The starting design was a 74-residue minibinder that lay with its second helix against the bacterial histidine biosynthesis bifunctional protein HisIE, while its third helix touched the edge of the site. All structures and binding effects described here came from calculation, not experiment.

Target sequence: MTTENKIASDIKLDFSKLNGLVPAVLQHAETKEVLMVGFMDEEAWEQTVETGLVTLFRRTLGRVQVKGEEDGKFVNVRRIVVDCDVDTVLLEVVPESPVCHYGYQSCFIKEILPKK

Starting binder sequence: GLEEKAAIVEEIARRVAAGTLTTVEIKYYLIELFRIKRALRKELKVTSGKDAERFREIIELAKEAKAATHEALQ

Co-folded model of the target and the binder:
């Protein structure tokens, strides 16, 4: 229902713990697969909330970038969940293409098993 | 400039109303409208008088264009 939860824009995230950033976990909205972890500064957070398109602060680029902006294959946000400390976000997403730079659906591809 | 941003917002609104945009074009326009609105709000913080009223007017146009653009995405 429209009034049972706070609107995401009312949430004040704690950007202080990670030099102006919060981690953002991208999880597929239907399969629940964890796809990748990115980071958001306040601008990336505001843009994600307002556009419904995953927007991250790209540490390697030093700037905010909308994911998929280069080829128009965006990552659509279905739901946003903030953790109890308000310093991390979970984005439930419906990507239009694989999210990994190398074409994998998930960035978590190298398995290491714990030793006994 | 301010009036350049207003012209862009009005053009986006016209194209959305025409109903001819692809889904990809609509998403790019959402991004552009967000960026325009954010830039105008930053300038409004340091602007007063009649100029501030013009900034607020254009911000409202951008909000209206964004709402129409979101509706077109459905």
């Amino acid at each position: 229902m429209t009034t049972e939860n706070k609107i995401a824009s009312d949430i004040k995230l704690d950007f202080s713990k990670l030099n102006g950033l919060v981690p953002a976990v991208l999880q597929h909205a239907e399969t629940k697969e964890v796809l990748m972890v990115g980071f958001m500064d306040e601008e990336a957070w505001e843009q994600t909330v307002e556009t419904g398109l995953v927007t991250l602060f790209r540490r390697t680029l030093g700037r905010v970038q909308v994911k998929g902006e280069e080829d128009g294959k965006f990552v659509n946000v279905r739901r946003i969940v903030v953790d109890c400390d308000v310093d991390t976000v979970l984005l439930e997403v419906v990507p239009e293409s694989p999210v990994c730079h190398y074409g994998y659906q998930s960035c978590f591809i190298k398995e290491i098993l714990p030793k006994k | 400039g301010l009036e350049e941003k207003a012209a862009i917002v009005e053009e986006i609104a016209r194209r959305v109303a025409a109903g001819t945009l692809t889904t990809v074009e609509i998403k790019y326009y959402l991004i552009e409208l967000f960026r325009i609105k954010r830039a105008l709000r930053k300038e409004l913080k340091v602007t007063s008088g009649k100029d501030a009223e013009r900034f607020r007017e254009i911000i409202e146009l951008a909000k209206e264009a964004k709402a129409a653009t979101h509706e077109a995405l459905q």

On helix 2, the binder's K27, Y28 and I31 gathered around a nonpolar patch formed by target L53, V66 and F74, and its R35 paired with E69 in a target loop. Further along, binder F34, K37 and R38 faced an acidic target helix bearing E43, E46 and E50. From helix 3, binder K66 and H70 also reached target E50.

## Mutant 1

Y28N with K66W gave weaker predicted binding than the start. Binder Y28 had rested against target F74 and hydrogen-bonded to the backbone of target E69 and G72, while binder K66 had formed a salt bridge with target E50. The mutant could not be placed reliably. Asparagine probably lacked the ring's reach, but neither edit was tested alone.

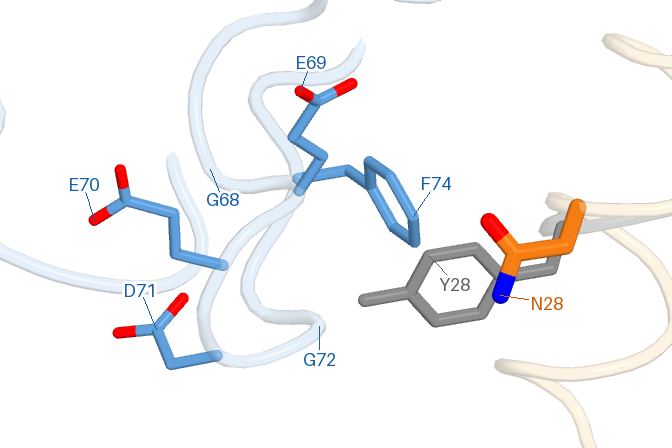
Y28N beside target E69, G72 and F74, with the old side chain gray, the new one orange and target residues blue. Dashes in these pictures mark polar contacts in a single prediction; the text follows the consensus of the predictions, so the two can differ.

## Mutant 2

I31K was predicted to be strongly deleterious. The isoleucine, on helix 2, had nestled against target L53, V66 and F74. No dependable binding geometry emerged with lysine, plausibly because burying a charge among nonpolar side chains strips it of water without supplying a partner.

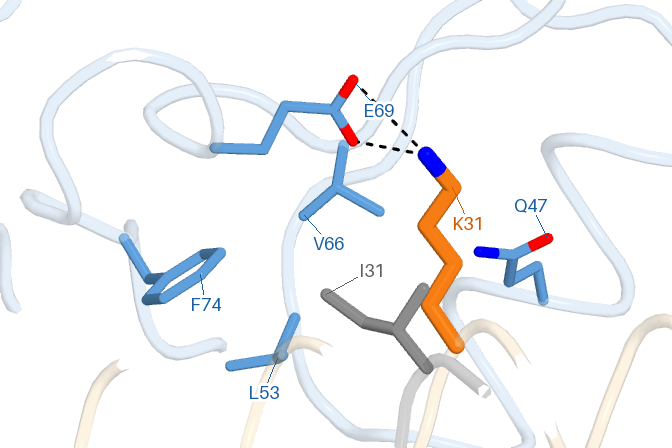
I31K among target L53, V66 and F74.

## Mutant 3

Combining F34W and R38E on helix 2 reduced predicted binding. Binder F34 had lain across target E46, Q47 and E50, and binder R38 had paired with target E46. The mutant's position was uncertain; a bulkier ring, a new carboxylate facing glutamates, or both could have been responsible.

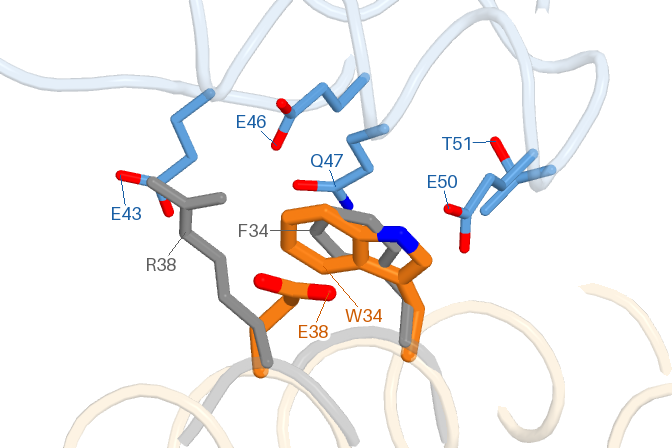
F34W and R38E opposite target E43, E46, Q47 and E50.

## Mutant 4

K63E ranked far better and became the running best. The lysine, on helix 3, had made no lasting contact with the target, and the glutamate sat near target E50, where like charges should repel. These contacts did not explain the gain.

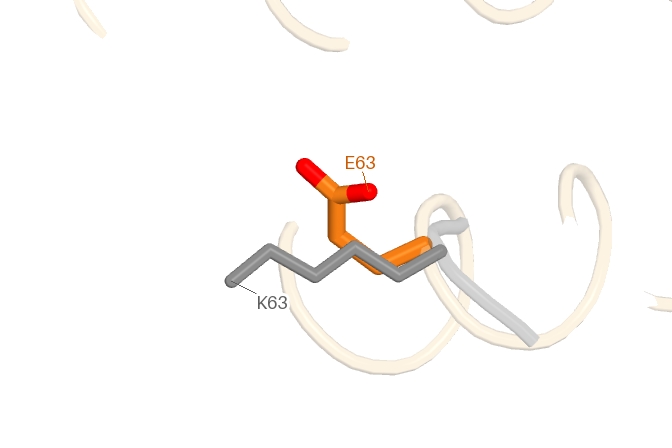
K63E, with no target residue near enough to be drawn.

## Mutant 5

With I26L, R38N and E63D, predicted binding was stronger, and all three were carried forward. Binder R38 had formed salt bridges with target E43 and E46, which the asparagine only grazed. Binder position 26 stayed out of steady contact, and D63 remained near target E50.

Elsewhere, binder R41 and K66 gained salt bridges with target E50, as did binder K42 with target E43. These may have outweighed the lost pairs, though no single edit could be credited.

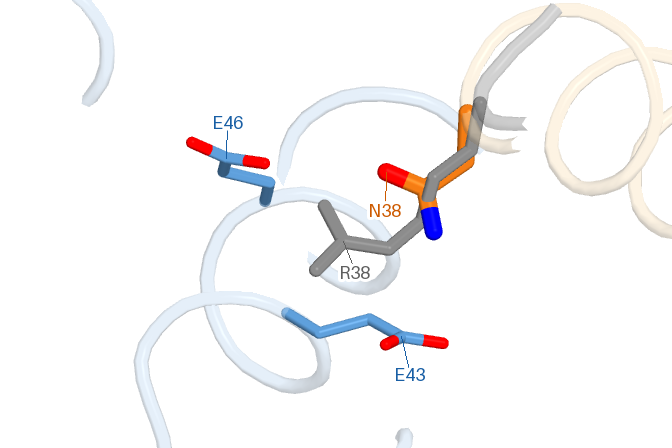
R38N beside target E43 and E46.

## Mutant 6

The predicted effect of I31Y, K37N and H70R was strongly negative. Binder I31 had occupied the nonpolar patch and K37 had paired with target E50. Binder H70 had hydrogen-bonded to that glutamate's backbone and leaned on target T51. No reliable complex was obtained, so crowding by tyrosine and loss of the polar contacts both remained possible causes.

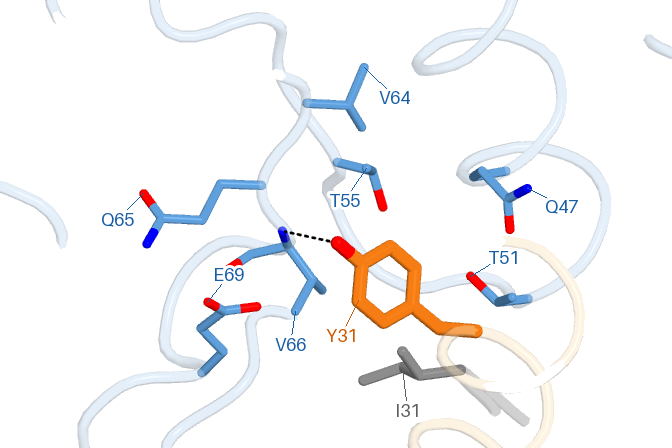
I31Y near target Q47, T51, V66 and E69.

## Mutant 7

F55R left predicted binding essentially unchanged and was not kept. Neither side chain at this helix 3 position engaged the target steadily, which probably explained why so large a chemical change mattered so little.

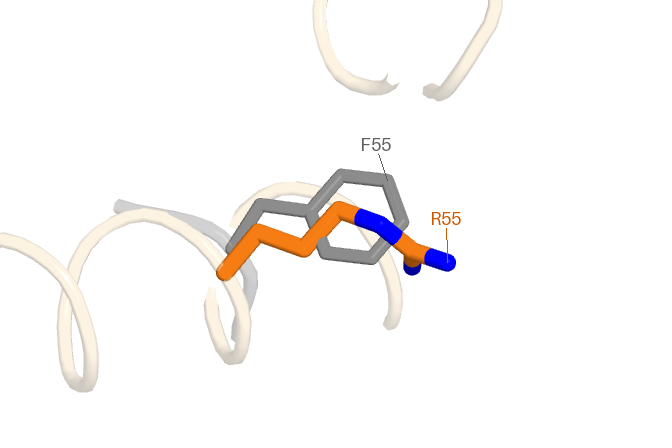
F55R, with no target residue within drawing range.

## Mutant 8

Together, K27Q, K66R and T69I were predicted to be neutral, and the running best stood. Binder Q27 kept the lysine's packing against target L53 and F74 and its hydrogen bond to target N76, but lost the salt bridge with target E96. Binder R66 touched target E50 without the former ion pair, and position 69 stayed uninvolved. Both salt bridges therefore seemed dispensable, unless the edits offset one another.

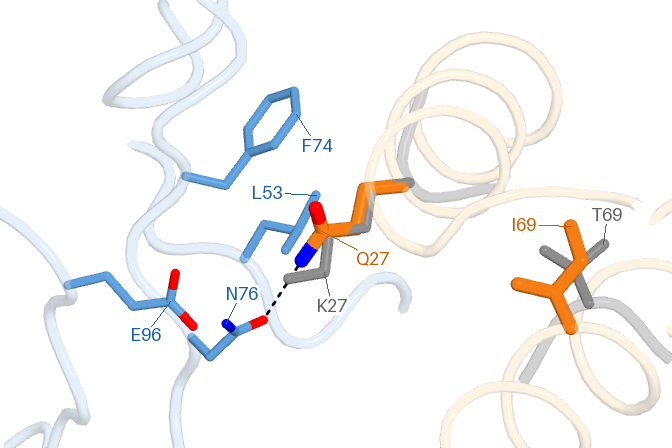
K27Q and T69I, shown with target L53, F74, N76 and E96.

## Mutant 9

F34N alone made predicted binding far weaker. The ring had spread over target E43, E46, Q47 and E50, and without it the binder had no well-defined placement. Even charged side chains have nonpolar methylene groups, and phenylalanine probably covered these as a small amide could not.

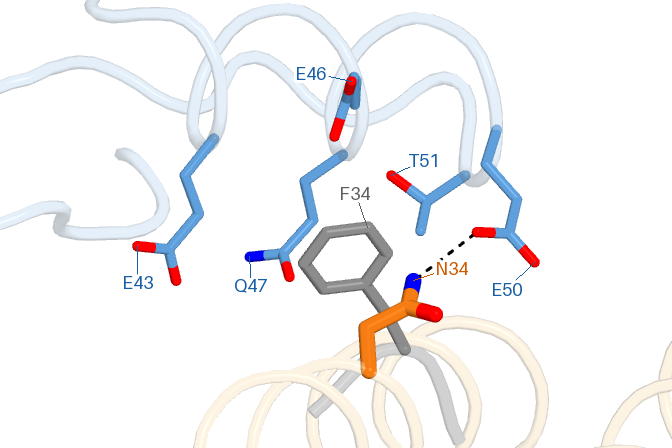
F34N facing target E43, E46, Q47 and E50.

## Mutant 10

Y28S with R35T ranked far worse. Serine lost the tyrosine's packing and backbone hydrogen bonds at target E69 and G72, and merely brushed target F74. Threonine did not replace the arginine's salt bridge with target E69. Both were apparently too short to hold this loop.

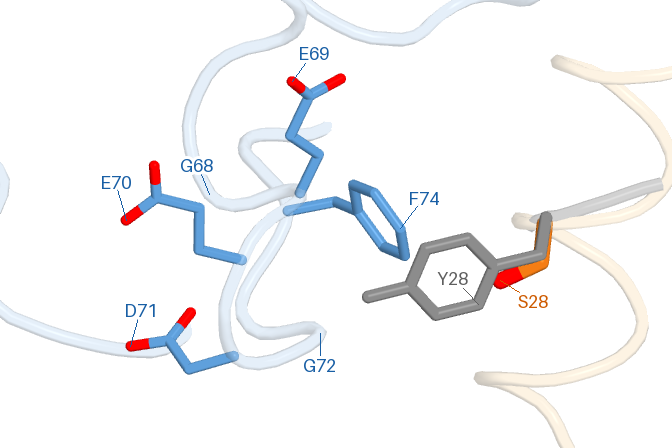
Y28S beside target E69, G72 and F74.

## Mutant 11

E64T ranked about level with the running best and was not carried forward. This helix 3 position made no persistent target contact before or after, so removing a negative charge there seemed to offer nothing, even against an acidic site.

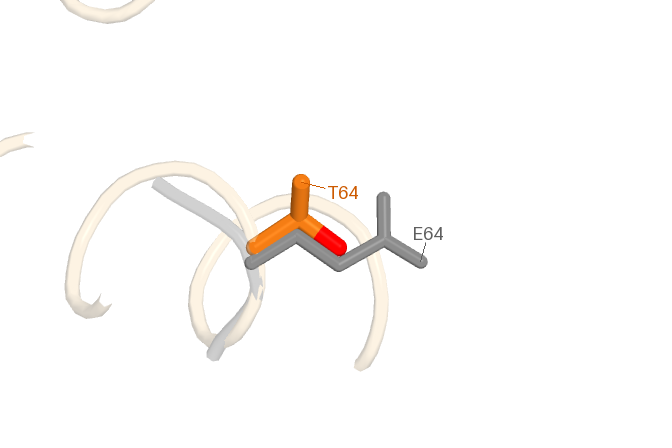
E64T, too far from the target for any of its residues to be drawn.

## Mutant 12

Predicted binding was greatly reduced by I31G with F34W. Glycine removed the side chain that had met target L53, V66 and F74, and may also have loosened helix 2. Tryptophan enlarged the ring that had faced the acidic target helix. No trustworthy arrangement was found, and, as in mutant 3, the share due to F34W could not be separated.

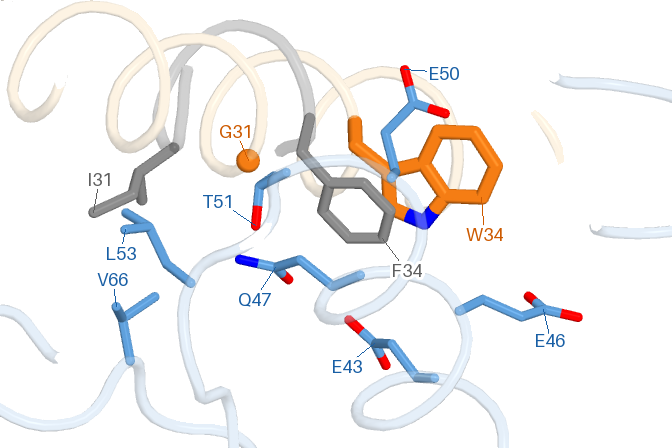
F34W and I31G with target E46, Q47, E50, L53 and V66.

## Mutant 13

V46T with K66T improved predicted binding, and both joined the running best. Binder position 46, on helix 2, had no steady target contact in either form. At binder position 66, threonine gave up the salt bridge with target E50 and scarcely reached it. The contacts offered no reason for the gain, but again suggested that this bridge was expendable.

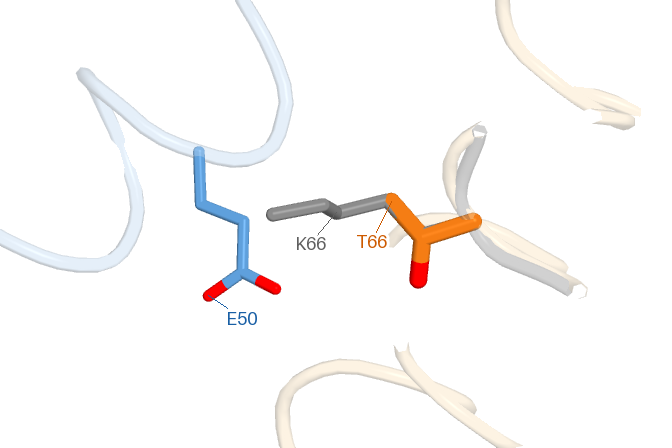
K66T near target E50.

## Mutant 14

N38H had a neutral predicted effect and was not retained. Histidine kept the asparagine's contact with target E43 and added a hydrogen bond, while binder K42 lost its salt bridge to the same glutamate. One polar interaction may simply have replaced another.

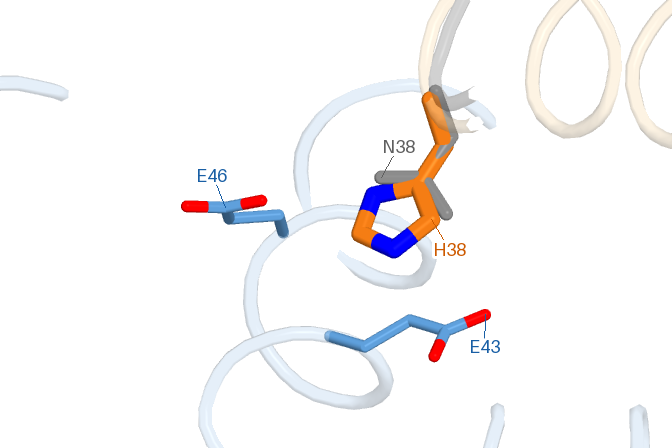
N38H beside target E43 and E46.

## Mutant 15

Y28F, K37R and N38K were together predicted to be strongly deleterious. Phenylalanine preserved the packing against target E69, G72 and F74 but, lacking a hydroxyl, lost the backbone hydrogen bonds. Binder R37 still paired with target E50, and binder K38 gained a salt bridge with target E46. Meanwhile, binder K42 lost its bridge to target E43, and binder D63 no longer lay near target E50. The missing hydroxyl was a plausible cause, though it was not isolated.

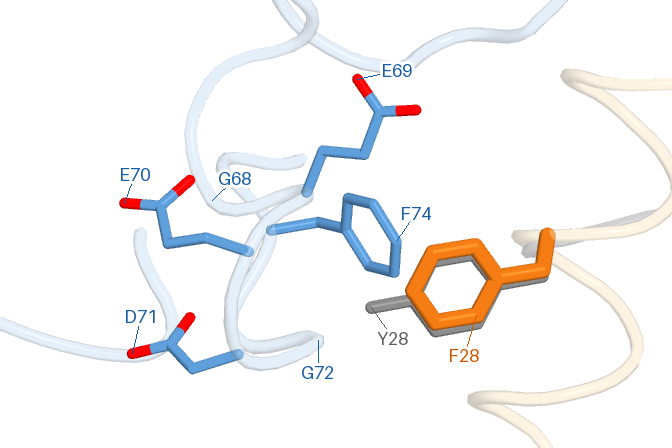
Y28F against target E69, G72 and F74.

## Mutant 16

Predicted binding was much weaker with Y28M, I31L and K37G, and the mutant could not be positioned with confidence. Methionine lacked the hydroxyl that had bonded to the target loop, leucine presented a different shape to the nonpolar patch, and glycine could not pair with target E50. Any of these could have contributed.

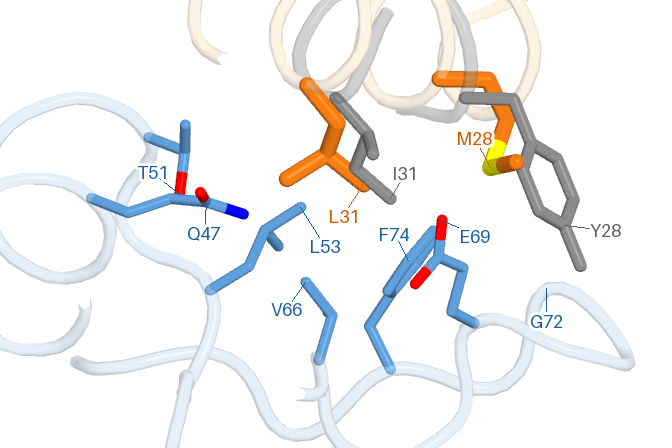
I31L and Y28M with target L53, V66, E69, G72 and F74.

## Mutant 17

F34Y with R35K ranked worse. Tyrosine covered the same target residues as phenylalanine, E43, E46, Q47 and E50, whereas lysine did not maintain the arginine's salt bridge with target E69. Lysine's shorter reach was one likely explanation, although the added ring hydroxyl might also have carried a cost.

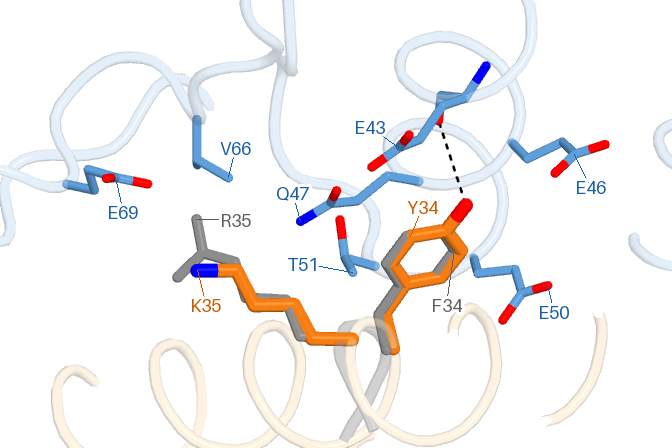
F34Y and R35K with target E43, E46, Q47, E50 and E69.

## Mutant 18

R35P, K37Q and R41V had a large negative predicted effect. They removed the charges through which binder R35 had paired with target E69, and binder K37 and R41 with target E50. Proline, which lacks a backbone amide hydrogen, may also have distorted helix 2. With no reliable model of the complex, these causes could not be told apart.

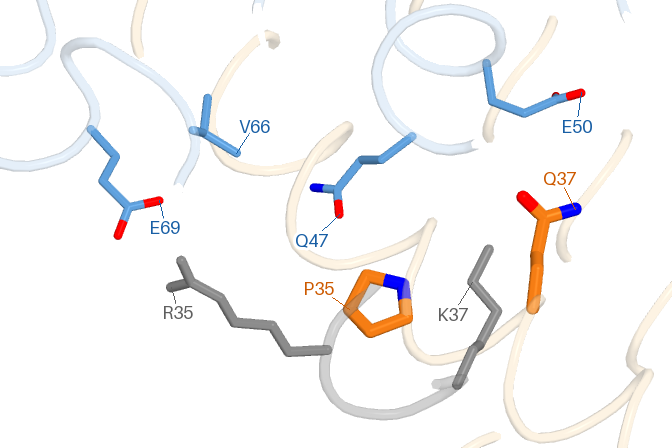
R35P and K37Q with target Q47, E50, V66 and E69.

## The overall best and what the target wanted

Mutant 13 was the overall best, ranking far better than the start and having a confidently predicted interface. Its net edits were I26L, R38N, V46T, K63D and K66T.

Final binder sequence: GLEEKAAIVEEIARRVAAGTLTTVELKYYLIELFRIKNALRKELKTTSGKDAERFREIIELADEATAATHEALQ

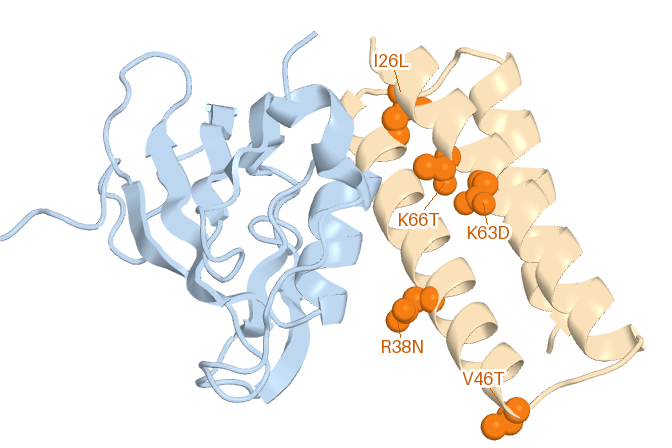
The final complex, with the target pale blue, the binder pale orange and side chains that differ from the start as orange spheres.

The predictions favored an interface carried by helix 2. The clearest evidence, from single edits, was for a nonpolar side chain at binder position 31, where isoleucine met target L53, V66 and F74, and for phenylalanine at binder position 34 across the acidic helix. Combined edits also pointed to tyrosine at binder position 28, offering both ring and hydroxyl to the target loop, and arginine at position 35 to reach target E69.

Around this core, binder K37, R41 and K42 paired with target glutamates, while binder K27 and H70 supplied packing and hydrogen bonds, though none was tested alone. More positive charge was not always favored: the best design had neutral polar residues at positions 38 and 66 and an acidic one at 63. The predictions argued against lysine at position 31 or a small polar residue at 34 and, less directly, against shrinking position 28 or placing glycine or proline along the binding face.